Researcher: The target is a phosphopantetheine-containing protein from Gammaproteobacteria: MHKHEFIALVEDFMDIKLTESAMSMQLVDLEGWDSLHAVRLLSELEMLTGHPVPIPAFLKANTLGDIHRLATLEEAL

The starting binder is this antibody Fv: VH: EVQLQESGPSLVKPSQTLSLTCSVTGDSVTSGYWNWIRKFPGNKLEYMGYISPSGRIRYNPSLESRISITRDTSKNQYYLQLNSVTTEDTATYFCARAYLIFTIDYWGQGTTLTVSS VL: QAVVTQESALTTSPGETVTLTCRSSTGAVDERHHPNWVQEKPDHLFTGLIGGADKRFPGVPARFSGSLIGDKAALTITGAQTEDEAIYFCALRQGKILVFGGGTKLTVL

This is the structural model for those sequences.
């Protein structure tokens, strides 16, 4: 999953507009982000990829870039 | 191997509700983004909206007051309703799959619907 | 409102290379526009070719390639064949939806 595809998925998922700098932004600073959004995004990624995303690694993510790396690594495996 | 087939009436009267069904084989309606697109006379395409893997729905703002997209996962189908139709809604309607948001890879055969009194 | 503009018609010959372009009224086309290319043959036969500007879908012939060239999305057919005679639409993301171009009629003589 390319960075721009992941950004589009998050923009749609959260109903927001992002720039590429958002990939390095802390999740806690992302407007409207909370634990419910985290769980729902994890579910969306698993449905799209057909592979489970590691919950412990997902919970350790601090940025959107961290989540993108997890989604890309699962596809490569 | 993913196949989409539109079905529904070919004629609807003005002010009525248009209702279409997309039947999907070779994939699950929970695995991807399932779209409705229409082609007007004169080769003009309009994106109508989608339903996401988790059931989130997004519409073209121009249609938002009249459109409804739903699905039935047990039948592996998704649906279009368009309320209060006019002759300007006469078009060929397509269902289409996107494997990622905004990446449409499979199209149905299309069904032509005429709005006429 | 974005307007997506394509050549209305192009003519090529078998074996030639032809490039179709897709422009946005709002500015330069990039990866964030998620360019799609779709082929329409007679009787409303739509076949997806390219997504994400340059990703060829499985089963699409290798002669079809997508790219970003200057400020436009481009579809290149390298070694055109008579069966490539069709209408080609591009679509670009604007906000939450895709916006389609008017289509390019490709004639192969």
């Amino acid at each position: 999953m390319h960075k721009h595809e992941f950004i589009a998925l998050v923009e749609d998922f959260m109903d927001i507009k992002l720039t590429e700098s958002a990939m390095s932004m802390q999740l806690v600073d992302l407007e409207g982000w909370d634990s419910l959004h985290a769980v729902r995004l994890l579910s969306e990624l698993e449905m799209l990829t057909g592979h489970p995303v590691p919950i412990p690694a997902f919970l350790k993510a601090n940025t959107l870039g961290d989540i993108h790396r997890l989604a890309t690594l699962e596809e490569a495996l | 191997e993913v196949q989409l087939q539109e079905s529904g009436p070919s004629l609807v009267k003005p002010s009525q509700t248009l209702s279409l069904t997309c039947s999907v084989t070779g994939d699950s309606v929970t695995s991807g983004y399932w779209n409705w697109i229409r082609k007007f006379p004169g080769n003009k395409l309009e994106y109508m909206g989608y339903i996401s893997p988790s059931g989130r729905i997004r519409y073209n703002p121009s249609l938002e007051s009249r459109i409804s997209i739903t699905r039935d996962t047990s039948k592996n189908q998704y649906y279009l309703q368009l309320n209060s139709v006019t002759t300007e809604d006469t078009a060929t309607y397509f269902c289409a799959r996107a494997y990622l948001i905004f990446t449409i890879d499979y199209w149905g055969q299309g069904t032509t619907l005429t709005v006429s009194s | 409102q974005a307007v997506v503009t394509q050549e209305s018609a192009l003519t090529t010959s078998p074996g030639e290379t032809v490039t179709l372009t897709c422009r946005s009224s709002t500015g330069a086309v990039d990866e964030r526009h998620h360019p799609n290319w779709v082929q329409e043959k007679p009787d409303h036969l739509f076949t997806g070719l390219i997504g994400g500007a340059d990703k060829r879908f499985p089963g699409v012939p290798a002669r079809f390639s997508g790219s970003l060239i200057g400020d436009k999305a481009a579809l290149t057919i390298t070694g055109a064949q008579t069966e490539d005679e069709a209408i080609y639409f591009c679509a670009l993301r604007q906000g939450k939806i895709l916006v389609f171009g008017g289509g390019t009629k490709l004639t192969v003589l």

Where do they meet?

Modeller: On a mostly helical surface, where the target's acidic Glu5, Glu11, Asp12, Asp15 and Glu44 lie alongside nonpolar Ala8, Leu9, Phe13, Met47 and Leu48. Binder residues carry HC for heavy chain or LC for light chain and are numbered sequentially along each; unlabelled residues are the target's. All structures and outcomes here are computed, not measured, and real binding may differ.

Researcher: What does the first step, HC p.Ser31Tyr with HC p.Tyr50Met, do?

Modeller: HC Ser31 grazes Met47, and HC Tyr50 hydrogen-bonds to Asp12. Computed binding goes down relative to the starting design. The variant has no reliable placement, so crowding near Met47 and loss of the tyrosine hydroxyl are only possible causes.

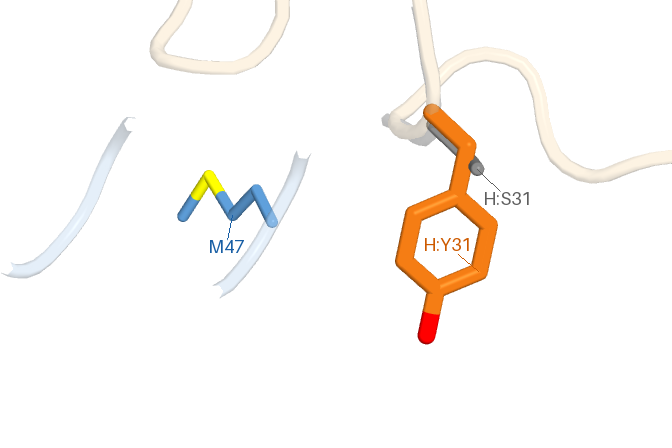
HC p.Ser31Tyr beside Met47, with the old side chain gray, the new one orange and the target blue. Only one of the repeated predictions is pictured each time, with dashes for its possible hydrogen bonds; only those that persist from model to model count as bonds in the text.

Researcher: And HC p.Ser52Asp with HC p.Phe102Ala?

Modeller: HC Ser52 lightly contacts Glu44, while HC Phe102 in CDR-H3 rests on Ala8. Predicted binding is far weaker, with no dependable complex to inspect. The aspartate may be repelled by the target's acids, and alanine probably covers Ala8 poorly.

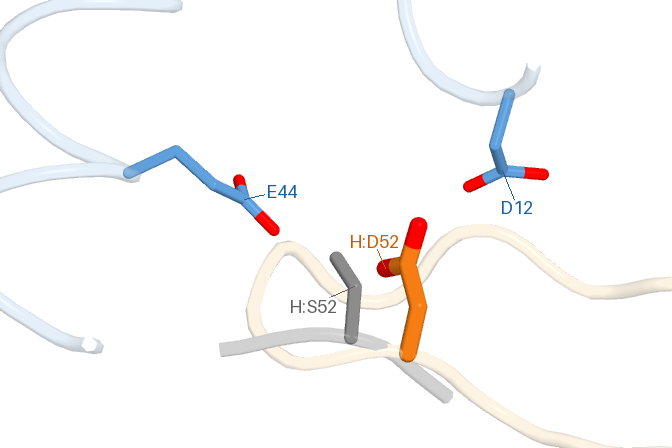
HC p.Ser52Asp with target Asp12 and Glu44.

Researcher: What about HC p.Ser31Trp and HC p.Leu100Arg?

Modeller: HC Ser31 borders Met47, and HC Leu100 lies against Glu5. The pair is predicted to be strongly deleterious, and its new contacts are uncertain. Arginine might seem suited to a glutamate, but either larger side chain could be hard to accommodate.

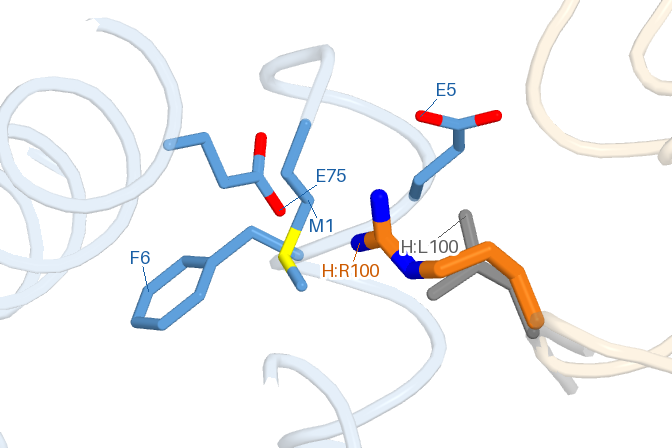
HC p.Leu100Arg, overlaid on the earlier design's pose, with target Met1, Glu5, Phe6 and Glu75.

Researcher: How do HC p.Arg56Tyr and LC p.Arg93Pro fare?

Modeller: HC Arg56 forms salt bridges with Asp12 and Glu44 and leans on Phe13; LC Arg93 pairs with Glu11. Computed binding goes down sharply, and no trustworthy pose emerges. Removing positive charges from opposite these acids is a likely cost, and proline may also distort CDR-L3.

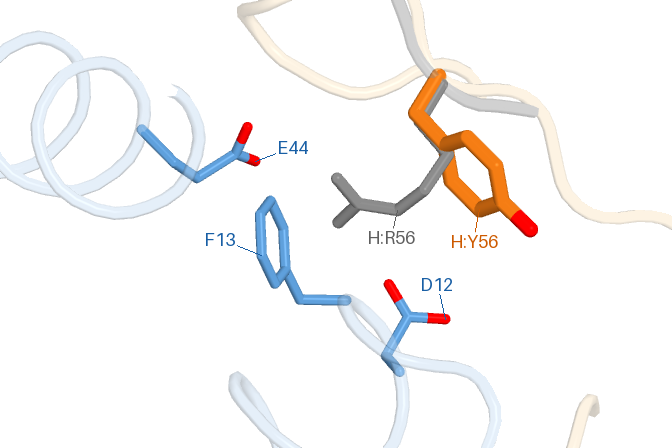
HC p.Arg56Tyr, overlaid on the earlier design's pose, with target Asp12, Phe13 and Glu44.

Researcher: What follows from HC p.Gly32Arg with LC p.Asp30Thr?

Modeller: HC Gly32 in CDR-H1 just reaches Leu48, and LC Asp30 has no lasting target contact. Predicted binding is stronger, so this variant becomes the current lead. HC Arg32 hydrogen-bonds to the Leu48 backbone, while LC Thr30 stays unengaged. The new bond may help, as may the more positive net charge that both substitutions bring to an acidic site.

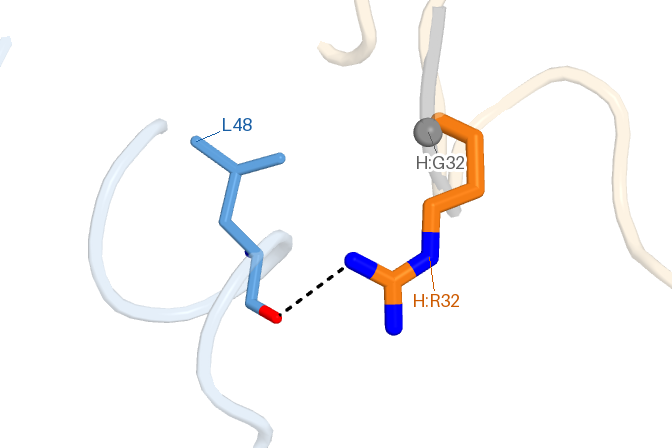
HC p.Gly32Arg with target Leu48.

Researcher: Then HC p.Tyr33Pro and HC p.Tyr99His?

Modeller: HC Tyr33 hydrogen-bonds to Glu44 and sits against Leu48, which HC Tyr99 brushes. The variant is inferior to the current lead by the score. Both new residues only skim Leu48. Packing appears elsewhere, including HC Leu100 against Leu48, but apparently cannot replace the ring and hydroxyl of HC Tyr33.

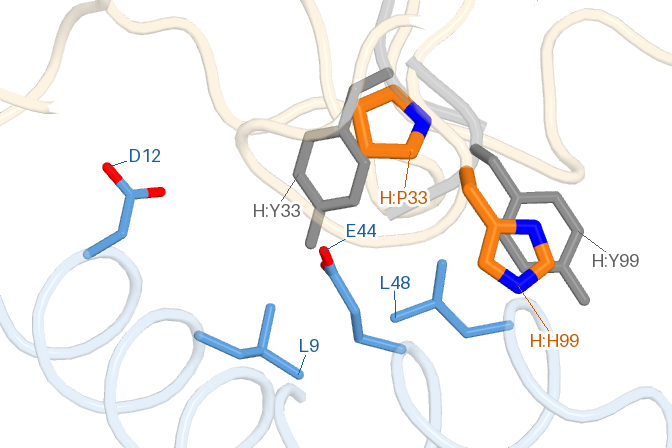
HC p.Tyr33Pro and HC p.Tyr99His with target Leu9, Asp12, Glu44 and Leu48.

Researcher: And HC p.Tyr33Arg together with LC p.Glu31Gly?

Modeller: HC Tyr33 engages Glu44 and Leu48, while LC Glu31 packs against His4 and hydrogen-bonds to it. Predicted binding is much weaker. The pose is unresolved, but added positive charge seems a poor exchange for those specific contacts.

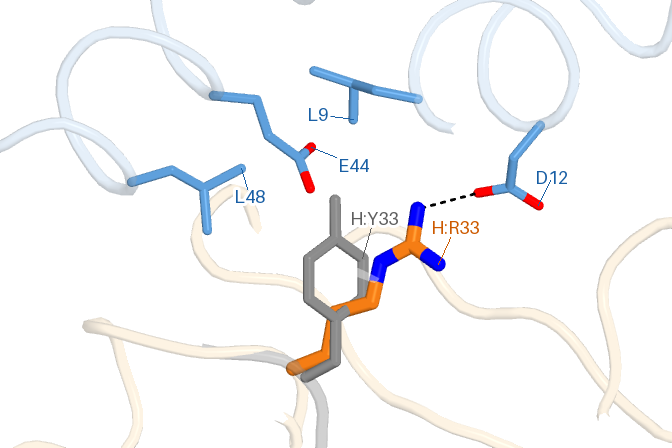
HC p.Tyr33Arg with target Leu9, Asp12, Glu44 and Leu48.

Researcher: What happens with HC p.Ser54Gly and LC p.Lys55Arg?

Modeller: HC Ser54 hydrogen-bonds to Glu44. LC Lys55 forms a salt bridge with Glu5 and both touches and hydrogen-bonds to His2. Computed binding goes up, and both substitutions join the current lead. LC Arg55 keeps only the Glu5 bridge, and HC Gly54 hardly meets Glu44. HC Tyr33 moves its hydrogen bond from Glu44 to Asp12 and gains Leu9, HC Arg32 settles against Leu48, and HC Pro53 loses packing on Glu44 and Met47. Glycine's flexibility may allow a better fit, though neither substitution is tested alone.

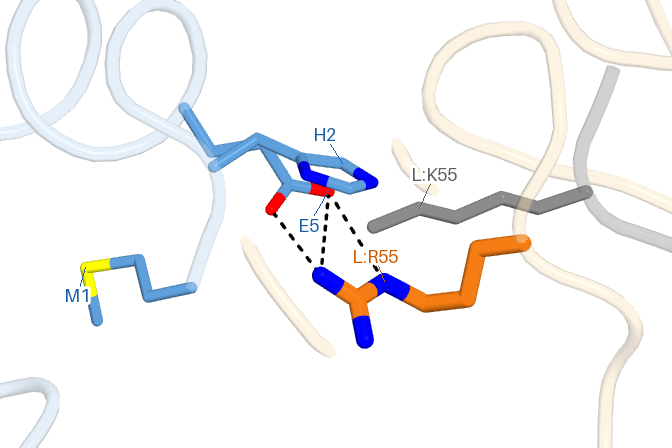
LC p.Lys55Arg with target Met1, His2 and Glu5.

Researcher: How about HC p.Ser31Ile with LC p.Arg93Tyr?

Modeller: HC Ser31 skirts Met47 and Leu48, and LC Arg93 bridges to Glu11. This step is predicted to be deleterious. Isoleucine packs against Met47, but tyrosine finds no stable partner, and LC Lys96 loses its salt bridge with Asp15. The lost charge pairing probably outweighs the nonpolar gain.

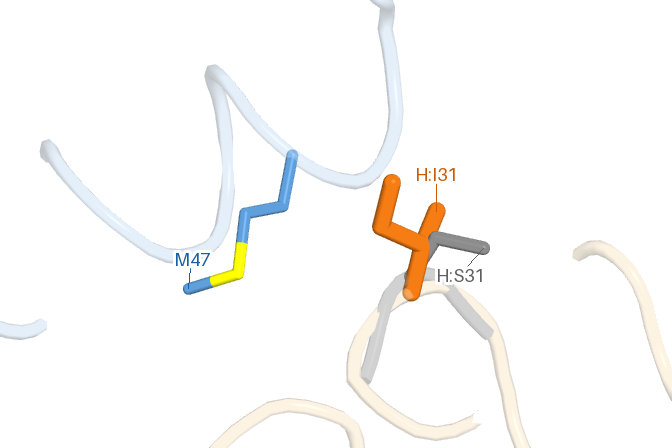
HC p.Ser31Ile with target Met47.

Researcher: And HC p.Thr30His with HC p.Ser52Thr?

Modeller: HC Thr30 has a glancing contact with Met47, as HC Ser52 now does with Asp12. The pair is predicted to be neutral and is not kept. HC His30 and HC Pro53 pack against Met47, and HC Thr52 remains marginal. HC Tyr33 loses its Asp12 bond and, like HC Ile101, its packing on Leu9, so gains and losses may cancel.

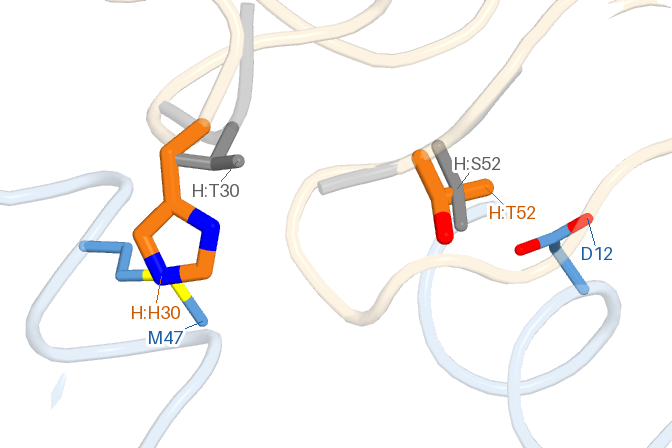
HC p.Thr30His and HC p.Ser52Thr with target Asp12 and Met47.

Researcher: What do HC p.Ser52Leu and LC p.Gly52Pro do?

Modeller: HC Ser52 grazes Asp12, and LC Gly52 grazes His4 and Glu5. By the score, the variant is far inferior. Both replacements still touch the target only lightly. Despite some gains elsewhere, HC Tyr33 loses Leu9 and its Asp12 bond, and HC Arg56 loses its bond to the Asp12 backbone. Leucine's bulk or proline's rigidity may disturb the loops, but the contacts hardly explain so large a drop.

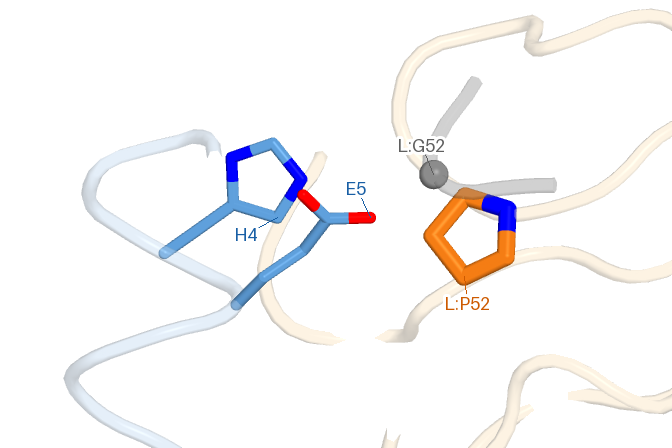
LC p.Gly52Pro with target His4 and Glu5.

Researcher: Then LC p.Arg32Ser and LC p.Arg55Trp?

Modeller: LC Arg32 pairs with Glu11 and hydrogen-bonds to the Leu18 backbone; LC Arg55 pairs with Glu5. Predicted binding is weaker. Serine merely brushes His4, and tryptophan makes no consistent contact. Giving up the bridges to Glu11 and Glu5 together is a plausible cause.

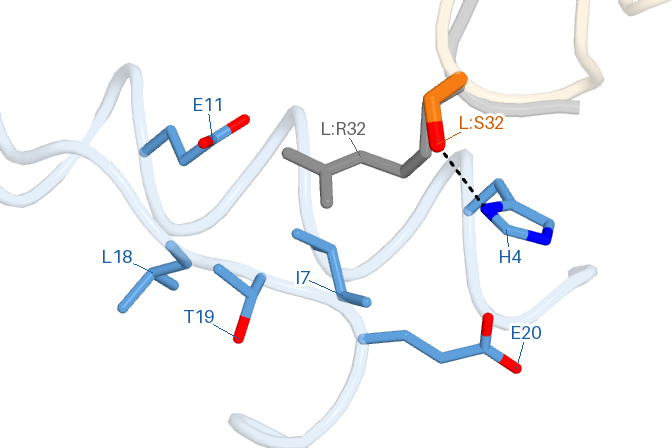
LC p.Arg32Ser with target residues including His4, Glu11 and Leu18.

Researcher: What about HC p.Arg56Tyr, this time with LC p.Arg32Met?

Modeller: HC Arg56 holds Asp12, Phe13 and Glu44, while LC Arg32 holds Glu11 and Leu18. Computed binding goes down steeply. Tyrosine lies against Phe13 and Glu44, methionine lies against His4, and HC Tyr33 loses its Asp12 bond. HC Pro53 and HC Gly54 gain contacts, but neutral groups seem unable to replace the arginine bridging Asp12 and Glu44. That fits the earlier HC Tyr56 variant, though neither isolates it.

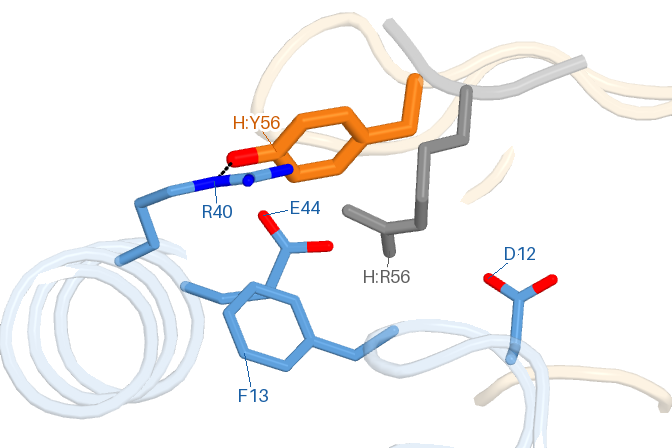
HC p.Arg56Tyr with target Asp12, Phe13, Arg40 and Glu44.

Researcher: And HC p.Arg58Pro with LC p.Asp54Glu?

Modeller: HC Arg58 forms a salt bridge with Asp12 and hydrogen-bonds to its backbone; LC Asp54 scarcely reaches His2. Predicted binding is about the same, so the current lead stays. Proline only skims Asp12, glutamate has no persistent contact, and HC Tyr33 and HC Pro53 lose interactions too. The contacts do not explain this tolerance, although other partners of Asp12 may suffice.

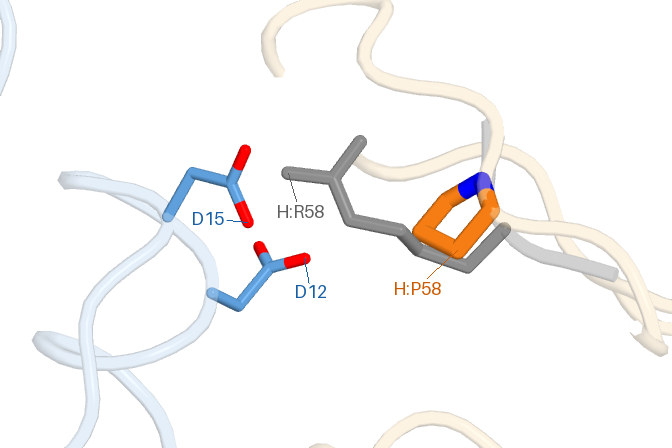
HC p.Arg58Pro with target Asp12 and Asp15.

Researcher: How do HC p.Tyr50Gly and LC p.Arg32Tyr fare?

Modeller: HC Tyr50 packs against Asp12 and hydrogen-bonds to it, and LC Arg32 engages Glu11 and Leu18. This step is predicted to be neutral and is not carried forward. Glycine loses touch with the target, and HC Tyr33 and HC Pro53 again shed contacts. However, LC Tyr32 rests on His4 and Glu20, HC Ser52 bonds to Asp12, and HC Ser31 meets Met47, which may compensate.

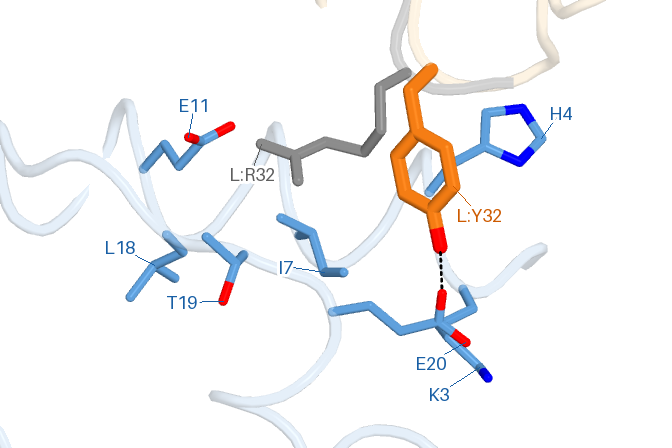
LC p.Arg32Tyr with target residues including His4, Glu11, Leu18 and Glu20.

Researcher: What happens with HC p.Ile57Lys and HC p.Thr103Ser?

Modeller: HC Ile57 has no regular target contact, and HC Thr103 just touches Glu5. The pair is predicted to be beneficial and enters the current lead. Neither new residue engages the target steadily, and HC Arg32 loses its packing on Leu48, so contacts do not explain the gain. Longer-range attraction between lysine and the acidic surface is one possibility.

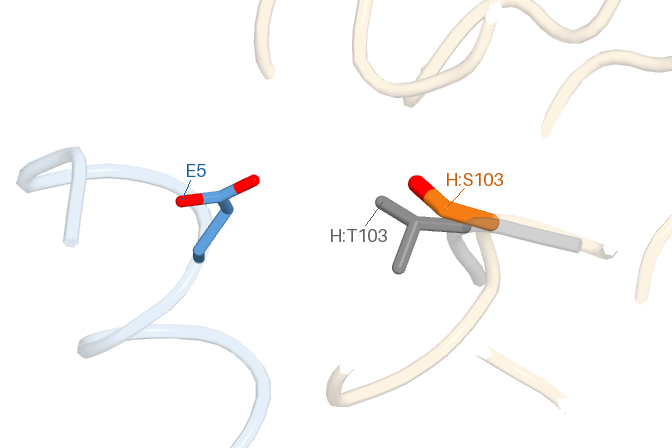
HC p.Thr103Ser with target Glu5.

Researcher: Which design is best overall?

Modeller: The current lead, which is far superior to the start by the score and has a confidently predicted interface. It carries HC p.Gly32Arg, HC p.Ser54Gly, HC p.Ile57Lys, HC p.Thr103Ser, LC p.Asp30Thr and LC p.Lys55Arg.

Its sequence is: VH: EVQLQESGPSLVKPSQTLSLTCSVTGDSVTSRYWNWIRKFPGNKLEYMGYISPGGRKRYNPSLESRISITRDTSKNQYYLQLNSVTTEDTATYFCARAYLIFSIDYWGQGTTLTVSS VL: QAVVTQESALTTSPGETVTLTCRSSTGAVTERHHPNWVQEKPDHLFTGLIGGADRRFPGVPARFSGSLIGDKAALTITGAQTEDEAIYFCALRQGKILVFGGGTKLTVL

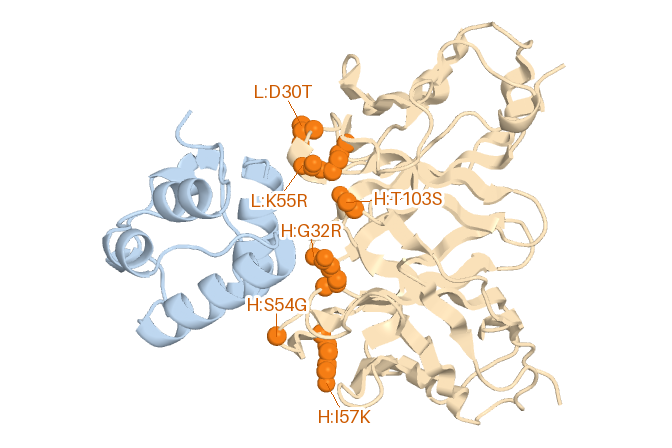
The whole final complex, with the target pale blue, the binder pale orange and side chains that differ from the start as orange spheres.

Researcher: So what does this target want from a binder?

Modeller: The predictions favor positive side chains placed to meet its acids: HC Arg56 at Asp12 and Glu44, LC Arg55 at Glu5, LC Arg93 at Glu11 and LC Lys96 at Asp15. They also favor HC Tyr33, whose ring covers Leu9 and Leu48 while it hydrogen-bonds to Asp12. Nonpolar HC Leu100, HC Ile101 and HC Phe102 cover the patch around Ala8, Leu9 and Leu48, while HC Arg32 bonds to the Leu48 backbone and LC Glu31 to His4. HC Tyr50, HC Arg58 and LC Arg32 appear replaceable in some combinations.

The predictions disfavor bulky residues at HC 31, aspartate or leucine at HC 52, proline at LC 52, and replacing HC Tyr33, HC Arg56, LC Arg93 or the nonpolar HC Leu100 and HC Phe102. Because the substitutions come in pairs, each of these preferences is an inference. Overall, they favor adding positive charge around the interface while preserving its central packing and salt bridges.